How do you grip a helical surface where greasy patches lie right beside charged side chains? A binder has to cover the leucines and aromatic rings without stranding the nearby charges away from water. That is the problem posed by this site on a phasin domain-containing protein from Photobacterium.

Target sequence: MKDKLVGIYTTYQLRGTLIQGCNRLENSISTDVRTAFDDYAIVAKDYILEGKRLLNEELSAVDVVEWETLLAKAGNHYKQKFNQLTLTELKQECQQLAREMTTINKQVIALKSQ

The starting design is a 63-residue minibinder: MEKEVEEFFKKKIEEIKKDGNQTYFQFKVLLELYKQAKGPLRAKILKWLEKMAKEIEEEKKKQ

Predicted complex (target, then binder):
């Protein structure tokens, strides 16, 4: 469970970068990505907060700073990758991302029912 | 050793994706952090990756 909560929080931390990576696409696709992440922030709220707490509990203060630095670096890497794709390639990536987040949201809802 | 760890988890990520389990995305992010991390943080991330892989295998056996 603890590893899942850290993953849930990390996904939340990357949301802005991933949404921005899809912004040059048509509104229907960019809106689907944004909506899926907005839904995630709602359905996973308590898990996001617990994941943040666990990360700070498990890591030293120095390691938390390194984690945040590495996560920002990973986000910039994703953004650069998305910016270099053709529109056809980017459409495929962002449609997949929206589907992935929709499925993750269903999994989070199922986890809450347990 | 580090390349072997990367290849192992790359293969695990593809298995998880092929099985329709969308936690592969979270694996991808953690693996990227592992590749860049050093010292105690790197060791901690590896433990989390191993634990996630074990939990997914256990869930798979129940289905």
């Amino acid at each position: 469970m603890k590893d899942k909560l850290v993953g849930i929080y990390t996904t939340y931390q990357l949301r802005g970068t991933l949404i921005q990576g899809c912004n040059r696409l048509e509104n229907s696709i960019s809106t689907d990505v944004r909506t899926a992440f907005d839904d995630y922030a709602i359905v996973a709220k308590d898990y996001i907060l617990e994941g943040k707490r666990l990360l700070n509990e498990e890591l030293s203060a120095v390691d938390v700073v390194e984690w945040e630095t590495l996560l920002a670096k990973a986000g910039n890497h994703y953004k650069q990758k998305f910016n270099q794709l053709t529109l056809t390639e980017l459409k495929q990536e962002c449609q997949q991302l929206a589907r992935e987040m929709t499925t993750i949201n269903k999994q989070v809802i199922a986890l809450k029912s347990q | 050793m580090e390349k072997e760890v990367e290849e192992f988890f790359k293969k695990k990520i593809e298995e998880i994706k092929k099985d329709g389990n969308q936690t592969y995305f979270q694996f991808k992010v953690l693996l990227e952090l592992y590749k860049q991390a050093k010292g105690p943080l790197r060791a901690k991330i590896l433990k989390w990756l191993e634990k996630m892989a074990k939990e997914i295998e256990e869930e798979k056996k129940k289905q």

The binder's second helix lies across the target's L14, L18, W67, L70 and L71, while its third reaches toward the target's D3, E58 and L59. Each variant is made from, and compared with, the best design so far, called the parent. All structures and binding changes here are computed, and none has been measured.

## Variant 1: L41E

According to the prediction, L41E makes the binder no better or worse at holding the target. In the third helix, L41 rests against the target's L59, E66 and W67. The glutamate instead lies against the target's K73, and the pose shifts. The binder's K28 and E32 form salt bridges with the target's E100 and K81, which may offset the lost packing. The parent stays.

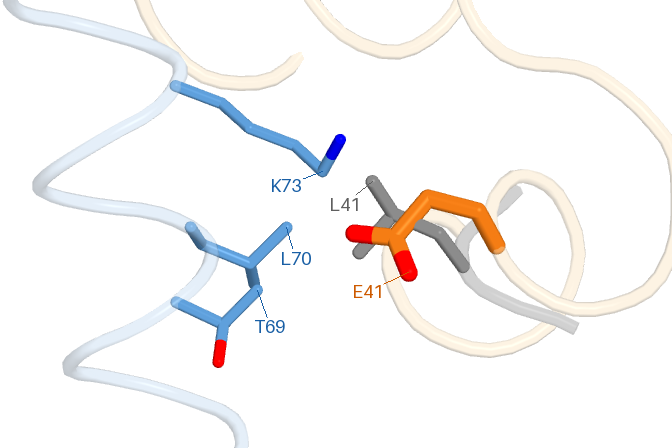
L41E near the target's T69, L70 and K73, with the old binder overlaid on the new pose, the old side chain gray, the new one orange and target residues blue. Each close-up shows one of several predicted models, with close polar atoms joined by dashes; the text follows the consensus of the predictions, so the two can differ.

## Variant 2: W48F

With W48F, predicted binding is unaffected. Also in the third helix, W48 touches the target's V6, L55, E58, L59 and W67. Phenylalanine reaches all of these except L59, so a smaller ring appears to do much the same job. The mutation is not kept.

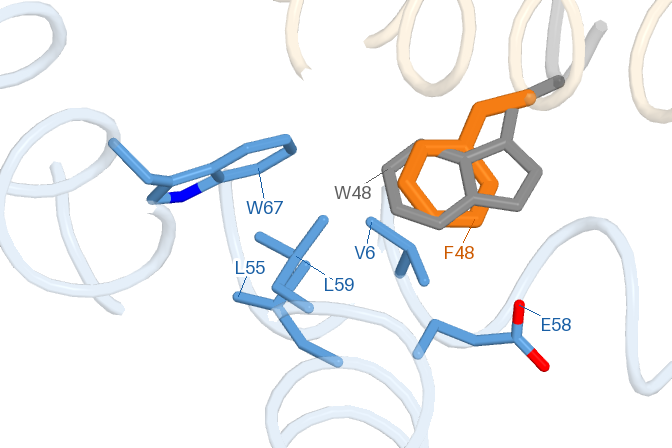
W48F with the target's V6, L55, E58, L59 and W67.

## Variant 3: L33W+E59Q

For L33W+E59Q, expected affinity falls far below the parent's. L33, in the second helix, sits against the target's W67, L70 and L71, and the binder's E59 pairs with the target's K4. The variant cannot be placed reliably, so its contacts are unknown. Tryptophan may be too bulky here, and glutamine cannot form a salt bridge, but the effects cannot be separated. Both are dropped.

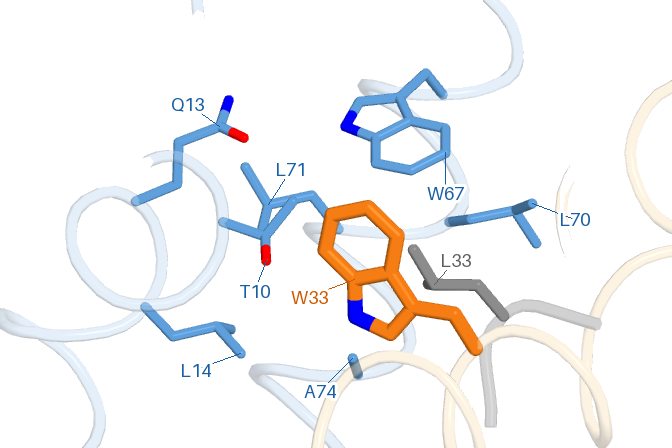
L33W with the target's L14, W67, L70, L71 and neighbors.

## Variant 4: F25Y+E32R

The predicted outcome of F25Y+E32R is no real change in affinity. In the second helix, tyrosine 25 keeps phenylalanine's contact with the target's L18 but trades T11 for L97. E32 only grazes the target's A74, whereas arginine lies along A74, H77 and Y78 and hydrogen-bonds to H77. Meanwhile, the binder's Y24 loses its hydrogen bond to the target's E100. Gains and losses may cancel, and the parent stands.

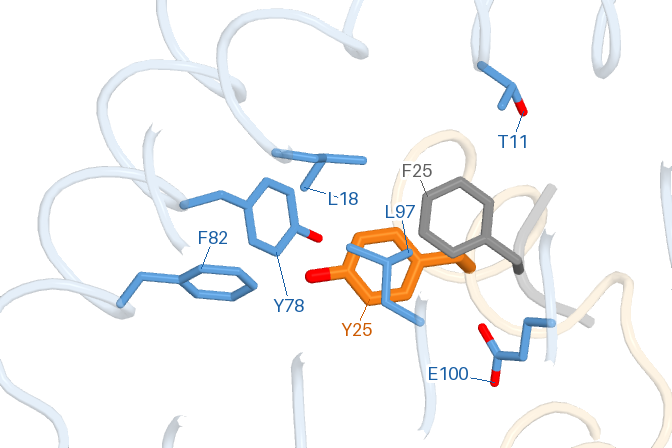
F25Y with the target's T11, L18, Y78, L97 and neighbors.

## Variant 5: L41D

When L41D is introduced, the modelled complex is about as tight as before. Aspartate gives up leucine's packing on the target's L59, E66 and W67 for a salt bridge to K73, and the pose shifts again. Both acids tried here seem to exchange nonpolar contact for polar interactions with no net benefit. Leucine stays.

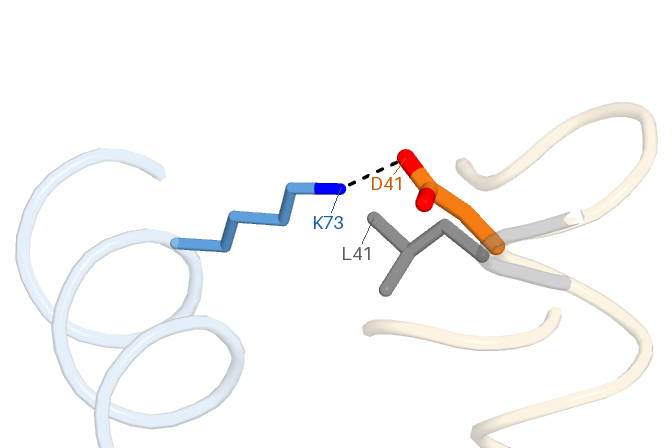
L41D and the target's K73, with the old binder overlaid on the new pose.

## Variant 6: Q22V+K28D

The Q22V+K28D variant is predicted to bind more tightly than the parent. Early in the second helix, Q22 contacts the target's E100 and T103, while valine meets T103 and I104, a natural nonpolar partner. K28 hardly reaches the target's Y78, but aspartate packs against it and hydrogen-bonds to it. The binder's F25 also gains contact with the target's L14 and Y78. Either mutation could be responsible, and both carry forward.

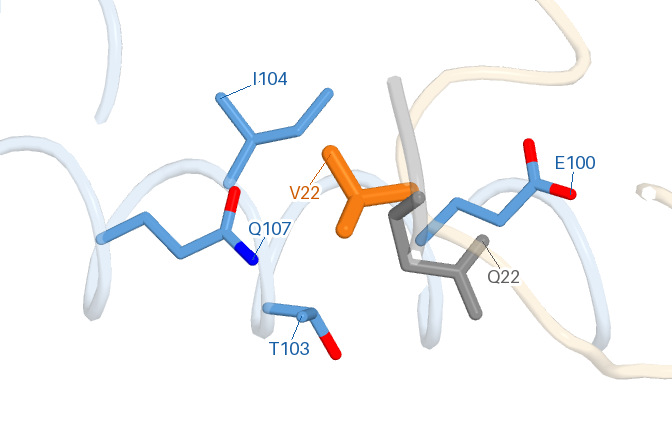
Q22V with the target's E100, T103, I104 and Q107.

## Variant 7: W48R

The model says W48R makes the binder better at holding the target. In this parent, tryptophan covers the target's V6, L55 and W67 but also lies against the acids D3 and E58. Arginine keeps the V6 contact and forms salt bridges with those acids, although the binder's K44 loses its own bridge to E58. Since swapping one ring for another made little difference, matching the charge is the likely benefit. This becomes the parent.

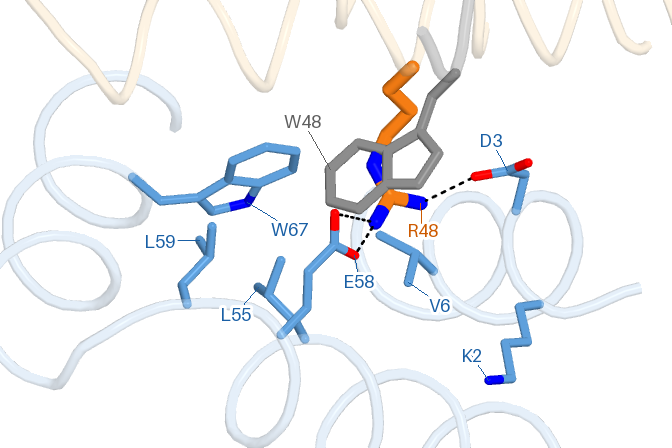
W48R with the target's D3, V6, L55, E58, W67 and neighbors.

## Variant 8: Q26T

With Q26T, predicted binding suffers badly. Q26, in the second helix, lies against the target's G7, where the absence of a side chain lets a neighbor come close. The threonine variant has no dependable pose. Threonine branches next to the backbone and is less comfortable in a helix, so it may fit poorly where flexible glutamine can settle. Glutamine is retained.

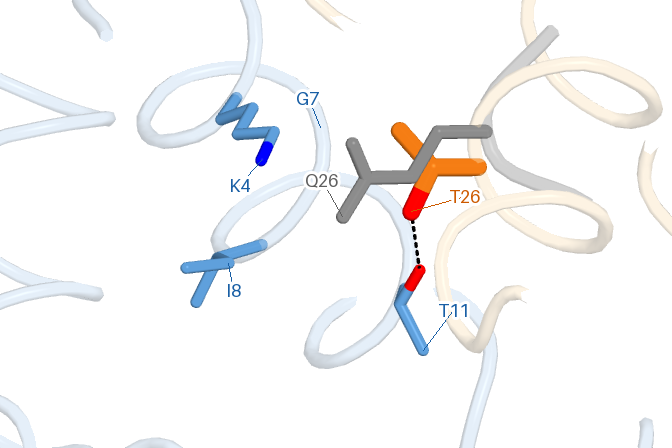
Q26T with the target's K4, G7, I8 and T11.

## Variant 9: L30I+K44Q

L30I+K44Q leaves computed affinity lower than the parent's. Isoleucine 30 still touches the target's W67, as leucine does. In the third helix, K44 packs against the target's L59, but glutamine only brushes E58, L59 and D63. The binder's K51 also loses its salt bridge to the target's D3. Removing a positive charge beside these acids could explain the loss, though isoleucine may contribute. Neither is kept.

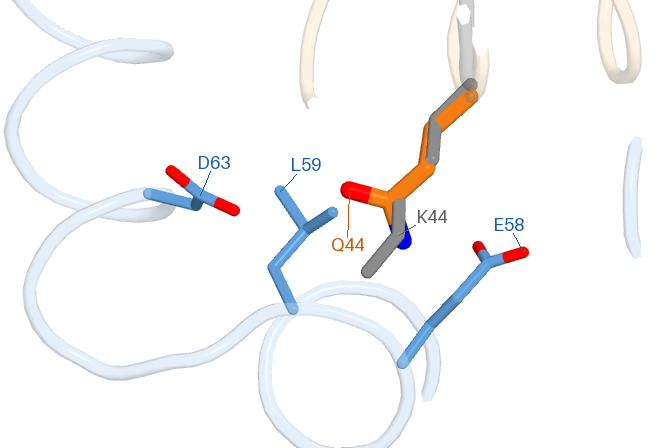
K44Q with the target's E58, L59 and D63.

## Variant 10: K17R

For K17R, the prediction is a gain of affinity. From the first helix, lysine makes only glancing contact with the target's Q96. Arginine packs against it and forms salt bridges with the target's E93 and E100. The charge is the same, so the advantage probably comes from arginine's reach and its broad guanidinium group. R17 joins the parent.

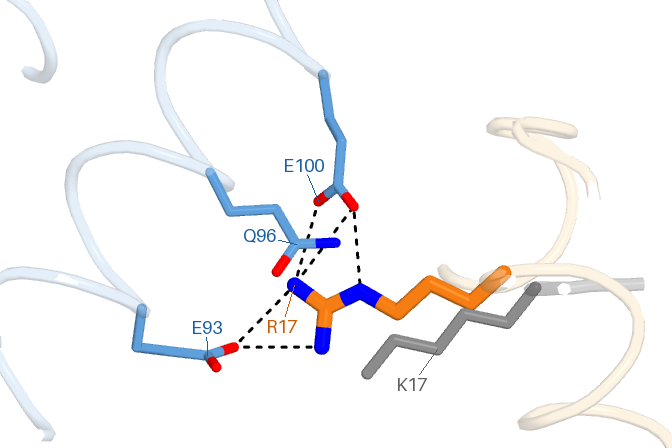
K17R with the target's E93, Q96 and E100.

## Variant 11: K10R

When K10R is introduced, the computed complex is essentially no different. This is the same substitution in the same helix, but neither side chain makes lasting contact with the target. Arginine seems to offer little without a partner in reach, and K10 stays.

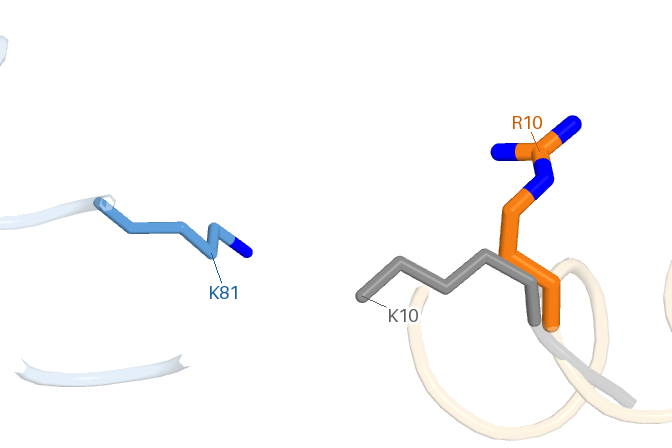
K10R and the target's K81.

## Variant 12: F25I+E32Q

The F25I+E32Q variant is expected to bind less tightly than the parent. F25 now spans the target's T11, L14, L18 and Y78, and isoleucine leaves them for L97 and M101. Glutamine 32 still lies against the target's A74 and H77 and adds Y78, but lacks glutamate's hydrogen bond to H77. Losing the broad aromatic ring is a plausible cause, although this pair alone cannot establish it. The parent is unchanged.

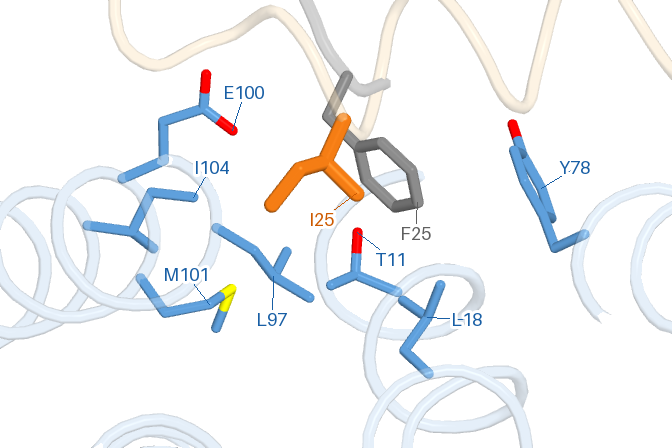
F25I with the target's T11, L18, Y78, L97, M101 and neighbors.

## Variant 13: K51G

According to the model, K51G makes the binder worse at holding the target. K51 packs against the target's D3 and forms a salt bridge with it, while glycine scarcely makes contact. Glycine may also loosen the third helix, so the cost could reflect both charge and shape. Lysine is retained.

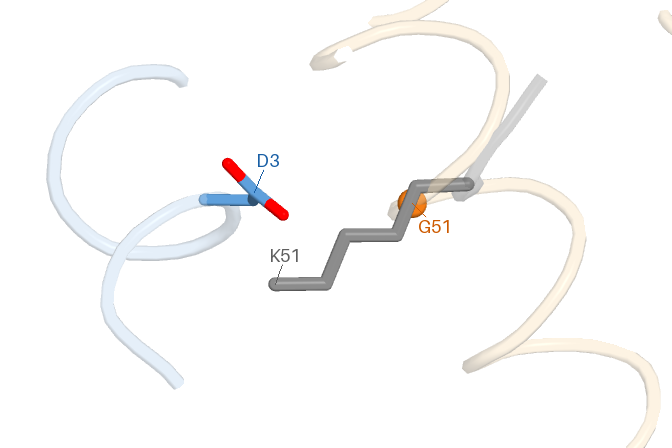
K51G and the target's D3.

## Variant 14: E32Q+K47R

With E32Q+K47R, predicted binding improves. Glutamine 32 keeps its place against the target's A74 and H77, without the hydrogen bond to H77. Position 47, in the third helix, has no persistent target contact as lysine or arginine, and the binder's L41 loses some packing. The contacts do not explain the gain, and neither mutation can claim it alone. Both carry forward. E32Q's presence here does make F25I the likelier cause of the loss in variant 12.

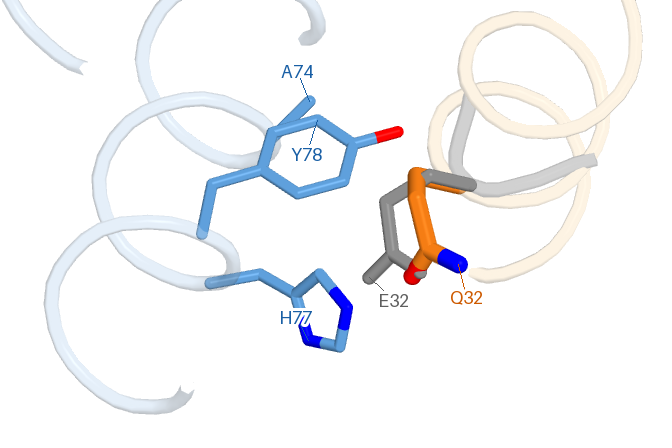
E32Q with the target's A74, H77 and Y78.

## Variant 15: Q26P+Q36N

For Q26P+Q36N, modelled affinity drops sharply from the parent's. Proline 26 leaves the target's G7 for I104, and the binder's V22 loses its hold on the target's E100, T103 and I104. Asparagine 36 touches the target's K73 just as glutamine does. Proline lacks a backbone NH and may distort the second helix, which would fit the earlier sensitivity of position 26, though Q36N cannot be cleared. Both are discarded.

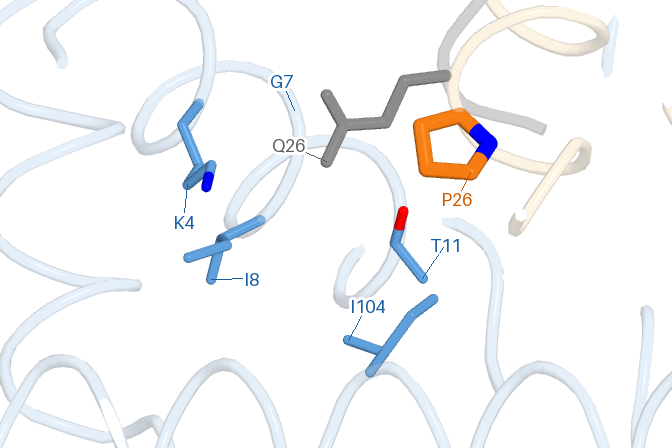
Q26P with the target's K4, G7, I8, T11 and I104.

## Variant 16: N21V

The predicted outcome of N21V is a large loss of affinity. Position 21 lies in the loop before the second helix, and neither residue steadily touches the target. The binder's R17 even gains a hydrogen bond to the target's Q96, so contacts offer no explanation. Asparagine can adopt backbone angles that valine resists, and the loop may depend on that. N21 stays.

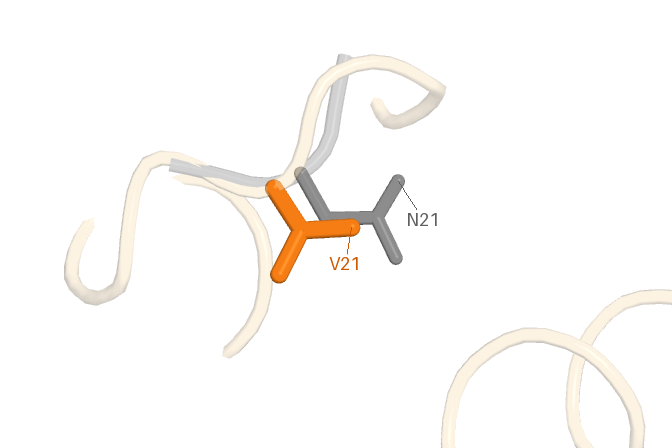
N21V, with no target residue close enough to be drawn.

## What this target wants

The best design is variant 14, which carries K17R+Q22V+K28D+E32Q+K47R+W48R. Its interface is modelled with confidence, and it is predicted to bind far better than the start.

Final sequence: MEKEVEEFFKKKIEEIRKDGNVTYFQFDVLLQLYKQAKGPLRAKILRRLEKMAKEIEEEKKKQ

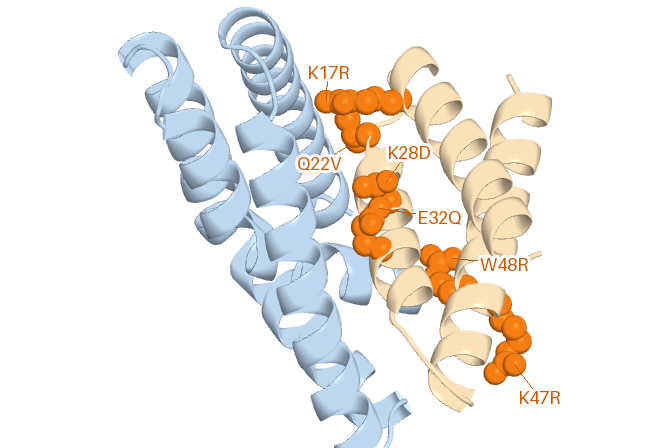
The final complex, with the target pale blue, the binder pale orange and side chains that differ from the start as orange spheres.

The predictions favor a nonpolar center on the binder's second helix. An aromatic ring at 25 covers the target's L14, L18 and Y78, with V29 alongside. The binder's L30 and L33, joined by I45 from the third helix, meet the target's W67. V22 against the target's I104 and D28 hydrogen-bonded to its Y78 are favored as a pair, as are the binder's Q32 and R47.

Around that center, the predictions favor positive side chains that can reach the target's acids. The clearest cases are the binder's R17, facing E93 and E100, and its R48 and K51, both paired with D3 in the final model. Arginine at 10, with no steady partner, adds nothing, and acids at 41 only break even.

The predictions also favor leaving the binder's Q26 and N21 alone and avoiding glycine at 51. Tryptophan at 33, isoleucine at 25, proline at 26 and glutamine at 44 deserve caution too, though each was tried only alongside another mutation.